# An antibody on the helical face of a winged helix domain

A tyrosine sits in the middle of this binding site, on a helix, with histidines to one side and glutamates to the other. The target is a winged helix-turn-helix domain-containing protein from Candidatus Bathyarchaeota, possibly just one domain of it, and the binder is an antibody Fv. Every structure and binding effect described here is computed, and none is measured.

Target sequence: MSITYTLMHMSVEEYAKEKLWPILVETVHAIVMYPHHKAYTREVILNEKPDITPAELAMRLKITLGEALVIMHELTEEKRVES

Starting antibody: VH: QVQLVQSGAEVKKPGSSVKVSCKTSGGELDFYLINWVRQAPGQGPEWMGRVLLFNDLINYAQKFQGRITITADKSTSTAYMELSSLTSEDTAIYYCARLDLSQSPKSKEYWGQGTLVTVSS VL: QSVLTQPPSASGTPGQRVTISCSGSSSNIGRSGVNWYQHLPGTAPKLLMSSNNRRASGVPARFSGSKSGTSASLAISGLRSEDEADYYCASADSSLDGYVFGGGTKLTVL

In silico complex, binder last:
Amino acid sequence: MSITYTLMHMSVEEYAKEKLWPILVETVHAIVMYPHHKAYTREVILNEKPDITPAELAMRLKITLGEALVIMHELTEEKRVES
Amino acid sequence: QVQLVQSGAEVKKPGSSVKVSCKTSGGELDFYLINWVRQAPGQGPEWMGRVLLFNDLINYAQKFQGRITITADKSTSTAYMELSSLTSEDTAIYYCARLDLSQSPKSKEYWGQGTLVTVSS
Amino acid sequence: QSVLTQPPSASGTPGQRVTISCSGSSSNIGRSGVNWYQHLPGTAPKLLMSSNNRRASGVPARFSGSKSGTSASLAISGLRSEDEADYYCASADSSLDGYVFGGGTKLTVL
Repeated sequence: MSITYTLMHMSVEEYAKEKLWPILVETVHAIVMYPHHKAYTREVILNEKPDITPAELAMRLKITLGEALVIMHELTEEKRVES
Repeated sequence: QVQLVQSGAEVKKPGSSVKVSCKTSGGELDFYLINWVRQAPGQGPEWMGRVLLFNDLINYAQKFQGRITITADKSTSTAYMELSSLTSEDTAIYYCARLDLSQSPKSKEYWGQGTLVTVSS
Repeated sequence: QSVLTQPPSASGTPGQRVTISCSGSSSNIGRSGVNWYQHLPGTAPKLLMSSNNRRASGVPARFSGSKSGTSASLAISGLRSEDEADYYCASADSSLDGYVFGGGTKLTVL
């Protein structure tokens, strides 16, 4: 049974509990303004408030918590790779 | 080549307003963070506010709240800063500074040449 | 009065290492990254350092930055005559809900 077949047959509640991260990432990457939000976070917000939480980021950018979580995770991984 | 060209020097009377323009070239205005900074004679720079158009994010320094308006015109790639109720303490060189986020993480910050505003009776 | 405090002047001879200090508070340097700007006479200011120690594009490695507690420092090694300029530190400030600069340090190369 492929992972694709399993996802196609899961209930809404099963999707909400399972595989949330890959689905969230796909959804966030489809947001037209996501590259702008990520760039502003990388270049400005993290310089000005390095300890910002995803919830605070969401409020500042007027974006969803889900988008903020993906942005913060990806930028944290960028820092790890650079060090 | 990125150039930020500001409007020319102005002499203003107390109580009037000034509107400084900052024309930029290259790239889309939506990717630009534009800061406004002034420097009075013998003083350090003073941040006045900024605009990021793609989210309608405009922030004003508390000191200027109520007297400052920052706007932009995408069709002419020009940002504006208007300061009202001028006093002699507003005499300064006014700068716009642009951060181009489209090249992140290699974003660069560029400054205009400055606009001298002199407020005198 | 600038929110961030810098010495008004500094000097050195070519080849020396000089350090410019910047003193702030828990509402700015203590919780926010520090930027440094170079202002050469007759030109526009230029971003030199961001996030305490990240050199802007094209800035030589002889420029370095650091931060400890509520204070920051810009160091210039191998001092050159073209380094003669005004230097400003800057940081976000949570109590003012804004961005603040130091009063500037005039660096003279003797």

The prefixes H: and L: mark the antibody's heavy and light chains, and residues without a prefix belong to the target. Numbering is sequential along each chain. Each mutant is built on the running best and compared with it.

At the start, the heavy chain covers that tyrosine, Y40, along with H36 and H37. CDR-H3 lies against A39, R42 and E43, while the light chain meets N47 and E48.

## The rim of the site and the Y40–E48 bridge

H:N55H + L:S32H is predicted to bind more weakly. In the starting design, H:N55 in CDR-H2 hydrogen-bonds to H37 and the backbone of L61, while L:S32 in CDR-L1 rests against E48 and hydrogen-bonds to its backbone. Histidine rings may fit these spots poorly, but the mutant has no reliable pose to show which edit matters.

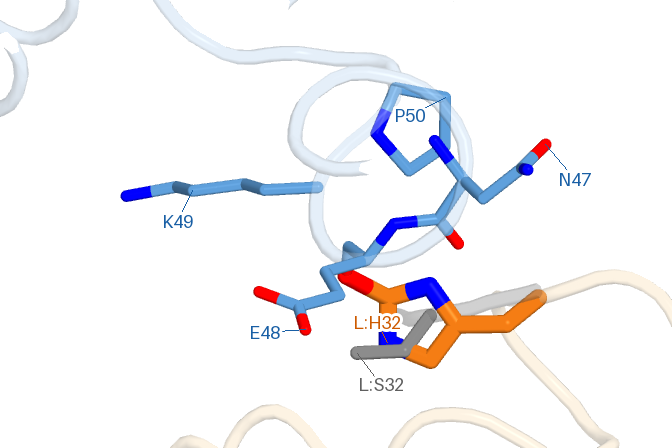
L:S32H near N47, E48, K49 and P50, with the old side chain in gray, the new one in orange and target residues in blue. Here and below, any dashes link polar atoms that lie close in one sampled model; the text counts only contacts that most of the models share.

Predicted affinity is far lower for H:F31L + H:R50K + L:R54S, and its placement on the target is uncertain. Beforehand, H:F31 in CDR-H1 lies against H36, and L:R54 in CDR-L2 has no stable contact. H:R50 in CDR-H2 links a hydrogen bond to Y40 with a salt bridge to E48. Lysine keeps the charge, but may be unable to span both partners as arginine's broad tip does.

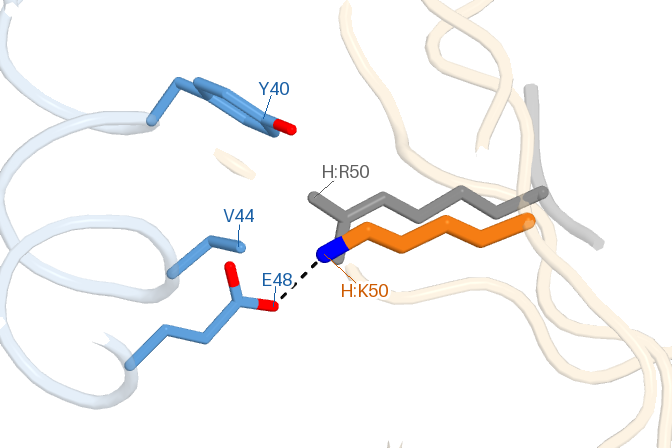
H:R50K beside Y40, V44 and E48.

H:F31L + H:F54Y + L:R54K is much less likely to bind, by the model. H:F54 in CDR-H2 normally nestles against M33, H36 and H37, and tyrosine adds a hydroxyl that would need room and a partner. Leucine also removes the H:F31 ring from H36. With no dependable pose, either is a plausible cause.

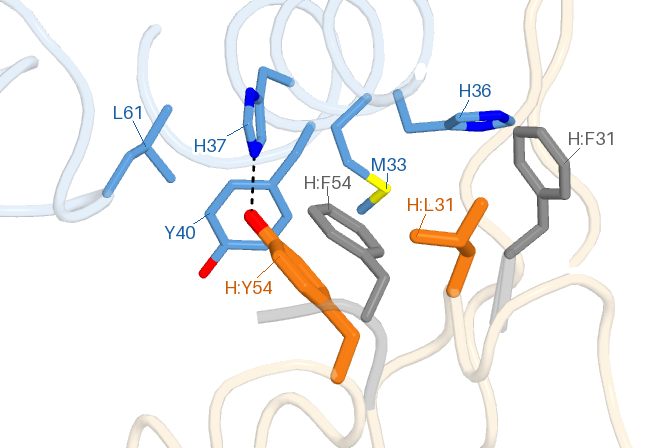
H:F54Y and H:F31L with M33, H36, H37, Y40 and L61.

H:R50K + H:L99I is predicted to weaken binding sharply, and the complex again cannot be placed with confidence. H:L99 in CDR-H3 only grazes E43 and V44, so suspicion falls on losing the arginine's link to Y40 and E48. Still, isoleucine branches close to the backbone and could disturb the loop.

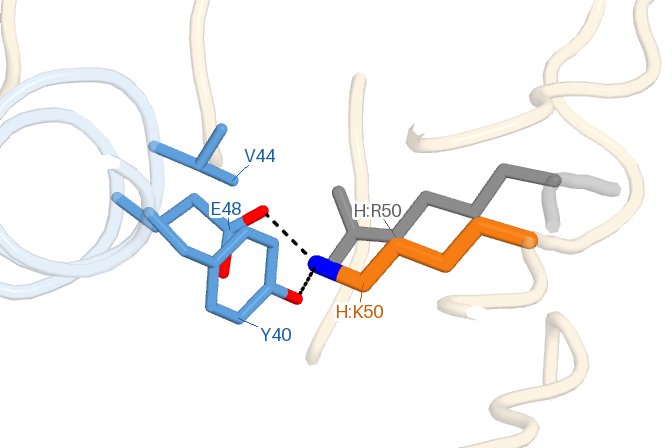
H:R50K shown with Y40, V44 and E48.

## Around V44, N47 and E48

L:G33P + L:R54K leaves predicted affinity about the same. L:G33 in CDR-L1 makes a backbone-to-backbone hydrogen bond with N47, whereas proline, which has no backbone NH, simply leans on that residue. L:S32 moves its hydrogen bond from the backbone of E48 to that of N47. H:L57 gains contact with Y40 and H:P105 with R42, while H:L33 leaves V44. Neither residue at L:54 holds the target. The exchanges seem to cancel, and the starting design stays the running best.

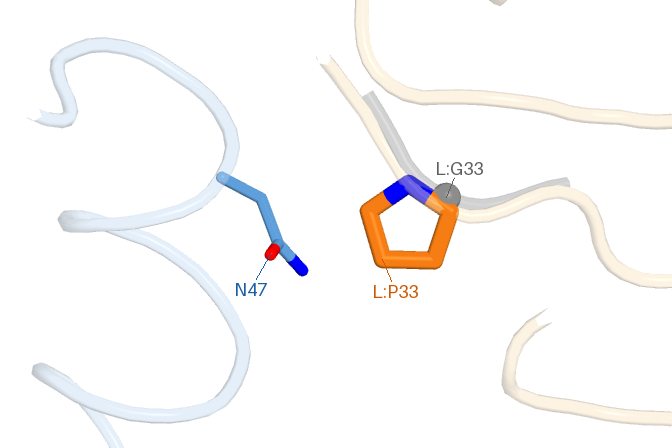
L:G33P at N47, with the old binder laid onto the new pose.

H:L33Y + L:S32N is predicted to be very harmful. H:L33 in CDR-H1 sits against Y40 and V44, where a tyrosine could be too bulky. Asparagine, like histidine earlier, may crowd the approach of L:S32 to the E48 backbone. No trustworthy pose emerges to test either idea.

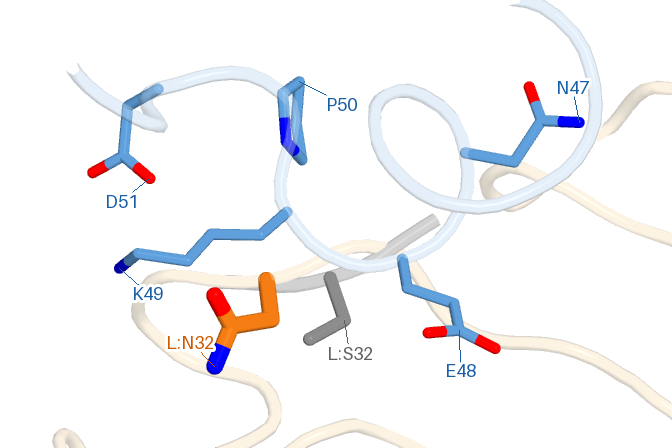
L:S32N among N47, E48, K49, P50 and D51.

L:R31K + L:Y99W is predicted to bind more tightly and becomes the running best. L:R31 in CDR-L1 sits close to the like charge of K49. Its lysine replacement, though still positive, brushes E48 and P50 instead. In CDR-L3, L:Y99 only skims E48, but tryptophan lies against it and adds a hydrogen bond, as its ring NH is well suited to do. L:R54 also forms a salt bridge with E43. Any of these changes could contribute.

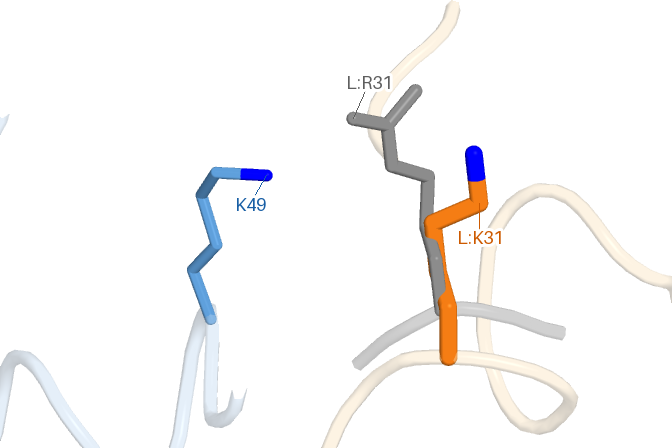
L:R31K next to K49.

## The middle of the helix

By the model, H:L33H + H:L99P is far less likely to bind, and it finds no convincing pose. Histidine puts a polar ring where H:L33 meets Y40 and V44. Proline constrains the CDR-H3 backbone at a position that lightly touches E43 and V44. Either could spoil the fit over this partly hydrophobic stretch.

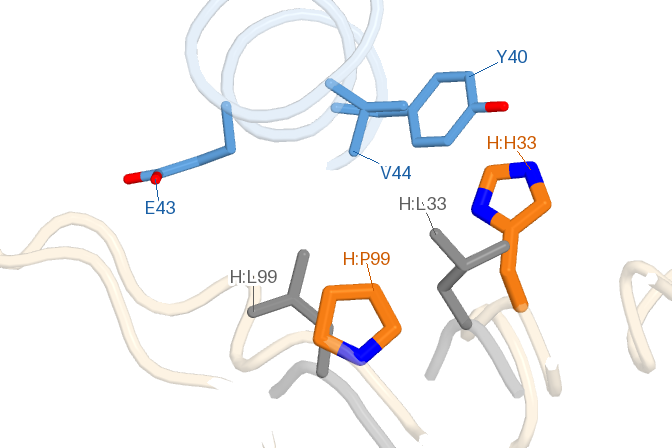
H:L33H and H:L99P near Y40, E43 and V44, with the mutant laid onto the earlier design's pose.

Predicted affinity falls steeply with H:R50Y + H:L101F + H:S104Q. Tyrosine cannot keep the H:R50 salt bridge to E48, although it removes a positive charge near the target's R60. In CDR-H3, H:L101 fits against A39, Y40 and E43, and H:S104 hydrogen-bonds to R42 and E43. Larger side chains may crowd the helix, but the mutant's pose is too uncertain to tell.

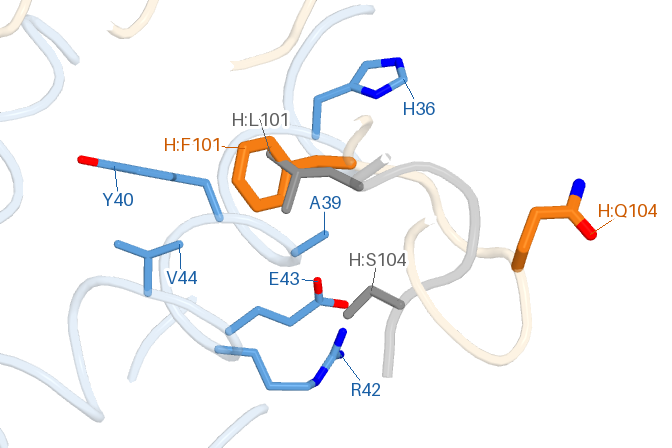
H:L101F and H:S104Q with H36, A39, Y40, R42, E43 and V44.

## The light chain over E43 to E48

L:N53D + L:A92W is predicted to strengthen binding, and both edits carry forward. L:A92 in CDR-L3 already touches E48, and tryptophan keeps that contact with a much broader surface. L:53 in CDR-L2 has no lasting contact before or after, while H:F31 picks up P35. Fuller packing around E48 is a reasonable explanation, though the tryptophan is not tested alone.

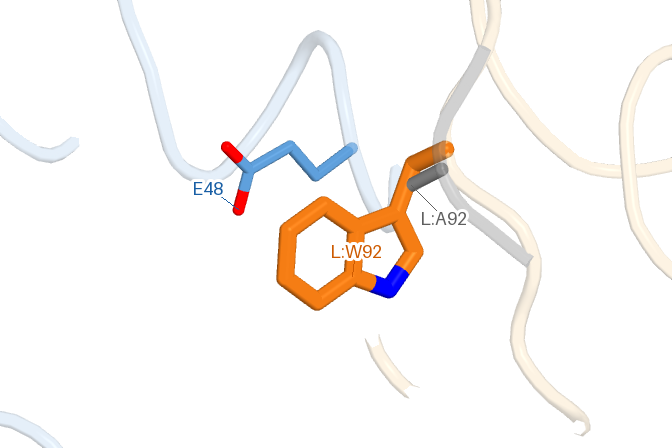
L:A92W against E48.

H:L99I + L:S50R is predicted to bind much more weakly. The framework residue L:S50 just reaches N47, and arginine only grazes E43, with no salt bridge. H:I99 gives up the leucine's light touch on E43 and V44. H:P105 gains contact with R42 and the L:G33 backbone gains a hydrogen bond to N47, but H:L33 leaves Y40 and V44, and H:R50 loses its hydrogen bond to Y40. The edits appear to unsettle the center of the interface.

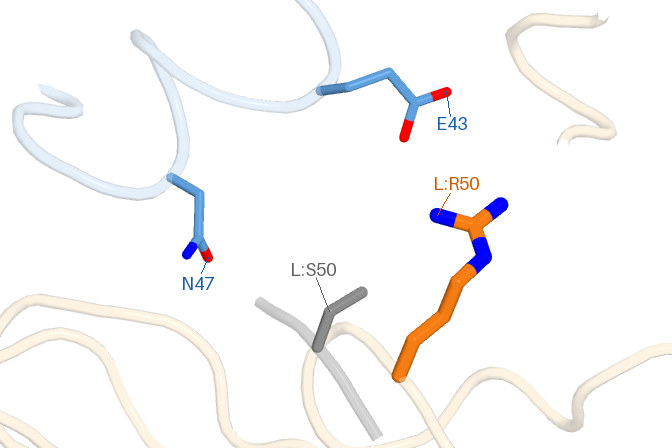
L:S50R near E43 and N47.

## From H36 to R42 and E43

For H:F31V + H:R50L, predicted affinity is far lower, with no settled pose. Valine has much less reach than the phenylalanine lying on P35 and H36, and leucine can make neither of the arginine's polar bonds to Y40 and E48. Every replacement of H:R50 fares badly, which suggests that it matters, though each comes with other edits.

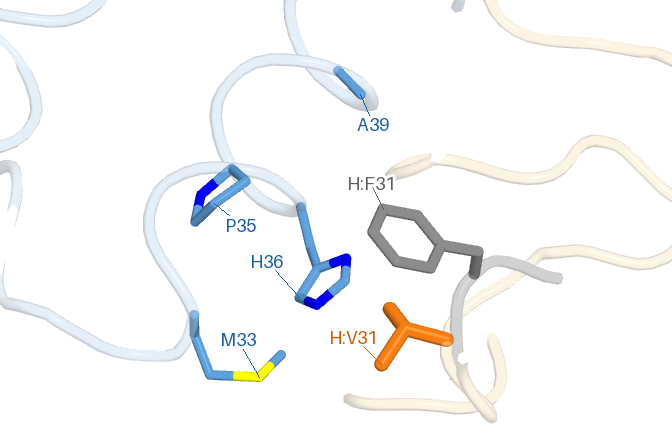
H:F31V with M33, P35, H36 and A39.

H:S102D alone is predicted to bind far more tightly, making it the running best. This CDR-H3 serine has no consistent contact, whereas the aspartate hydrogen-bonds to R42 through its own backbone. The H:L101 backbone gains a hydrogen bond to H36, H:L99 settles against E43, and H:F31 shifts from P35 to M33. H:L33 lets go of Y40 and V44. A negative charge should suit the neighborhood of R42, but no salt bridge appears, so the benefit may come from reseating the loop.

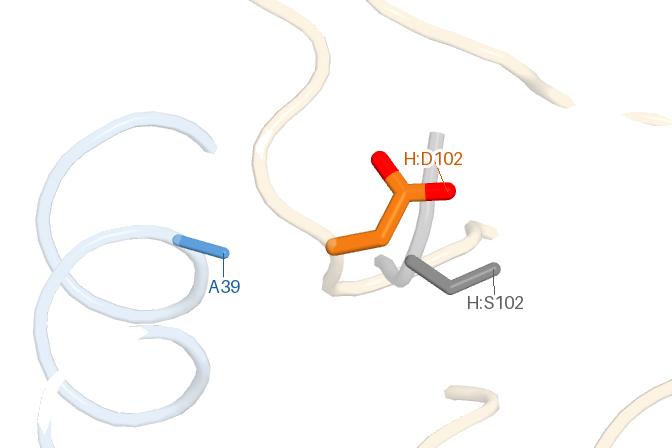
H:S102D near A39.

L:R54H, also a single edit, is predicted to weaken binding greatly. By now L:R54 lies against R42, despite their like charges, and forms a salt bridge with E43. Histidine, shorter and mostly neutral, keeps neither contact. CDR-H3 also loses the hydrogen bonds from H:D102 to R42 and from H:S107 to E43, along with the packing of H:L99 on E43. The arginine seems to support this whole cluster. The earlier, apparently harmless lysine swap came before it had a salt bridge to lose.

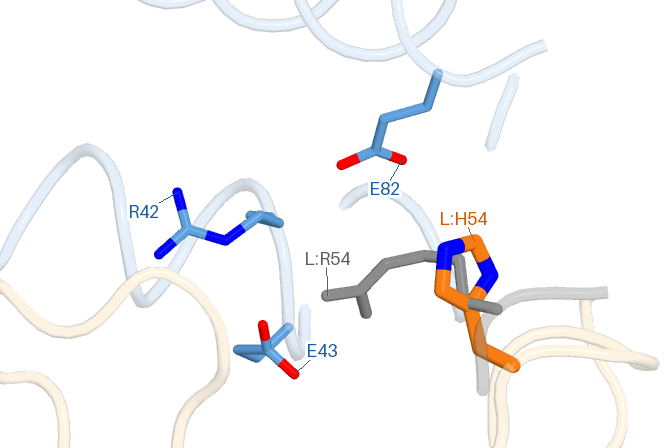
L:R54H with R42, E43 and E82.

## The patch around M33, Y40 and L61

H:F31I + H:F54I is less likely to bind, by the model. H:I31 keeps the phenylalanine's contacts with M33 and H36. H:I54, however, holds only M33, where the ring also reaches H36, H37 and Y40. H:L57 loses Y40, and H:D102 loses its bond to R42. The contacts point to H:54 as the costlier edit, probably because a flat ring covers more of this patch.

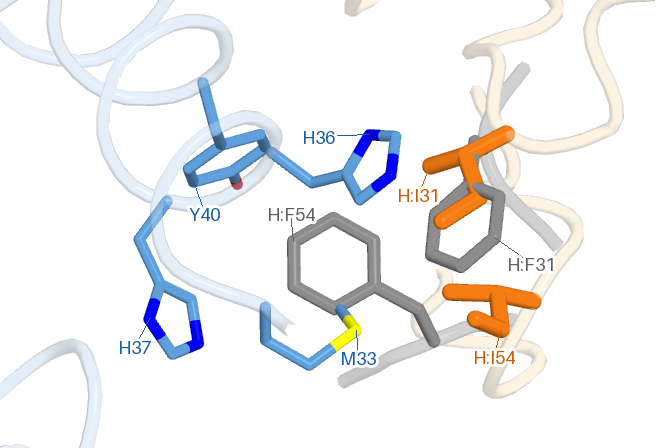
H:F54I and H:F31I beside M33, H36, H37 and Y40.

Predicted affinity is higher with H:L29F + H:Y32F + H:N55L, and all three edits are kept. H:N55 has by this point lost its original hydrogen bonds and only brushes Y40. Leucine packs against both Y40 and L61, while H:F54 gives up Y40. A nonpolar side chain seems to suit this spot, which also fits the earlier setback with histidine. The two CDR-H1 positions make no regular target contact before or after, so contacts cannot explain their part.

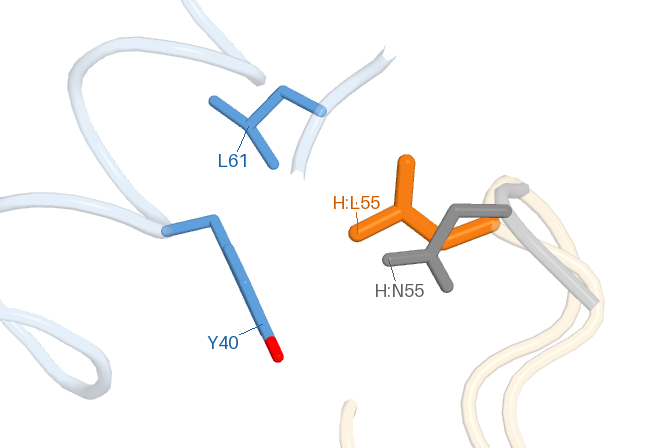
H:N55L with Y40 and L61.

## What this target wants from a binder

The overall best design carries H:L29F + H:Y32F + H:N55L + H:S102D and L:R31K + L:N53D + L:A92W + L:Y99W. It is predicted to bind far more tightly than the starting antibody, with a confidently modelled interface.

Final antibody: VH: QVQLVQSGAEVKKPGSSVKVSCKTSGGEFDFFLINWVRQAPGQGPEWMGRVLLFLDLINYAQKFQGRITITADKSTSTAYMELSSLTSEDTAIYYCARLDLDQSPKSKEYWGQGTLVTVSS VL: QSVLTQPPSASGTPGQRVTISCSGSSSNIGKSGVNWYQHLPGTAPKLLMSSNDRRASGVPARFSGSKSGTSASLAISGLRSEDEADYYCASWDSSLDGWVFGGGTKLTVL

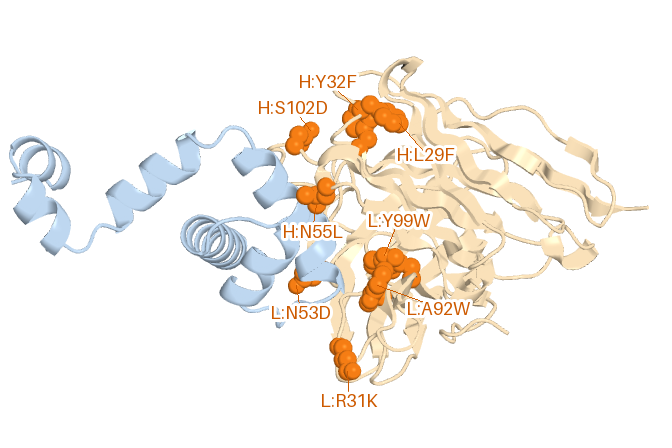
The whole final complex, with the target in pale blue, the binder in pale orange and the side chains that differ from the start as orange spheres.

The predictions favor hydrophobic cover from M33 to Y40. Phenylalanine at H:54 covers M33, H36 and H37, helped by H:F31, while leucines at H:52, H:55, H:57 and H:101 surround Y40.

At R42 and E43, they favor aspartate at H:102, the only edit predicted to help when made alone, and arginine at L:54 for a salt bridge to E43. CDR-H3 adds backbone hydrogen bonds to H36 and R42.

At E48, they favor a salt bridge from H:R50, tryptophans at L:92 and L:99, and a small serine at L:32 that reaches the target's backbone. L:G33, L:N35 and L:S51 hydrogen-bond to neighboring N47.

The clearest edit to avoid is L:R54H once that salt bridge has formed. The predictions also discourage replacing H:R50, H:L99 or either phenylalanine at H:31 and H:54, and putting larger side chains at H:33 or L:32. Those warnings are less certain, because each rests on mutants with several edits.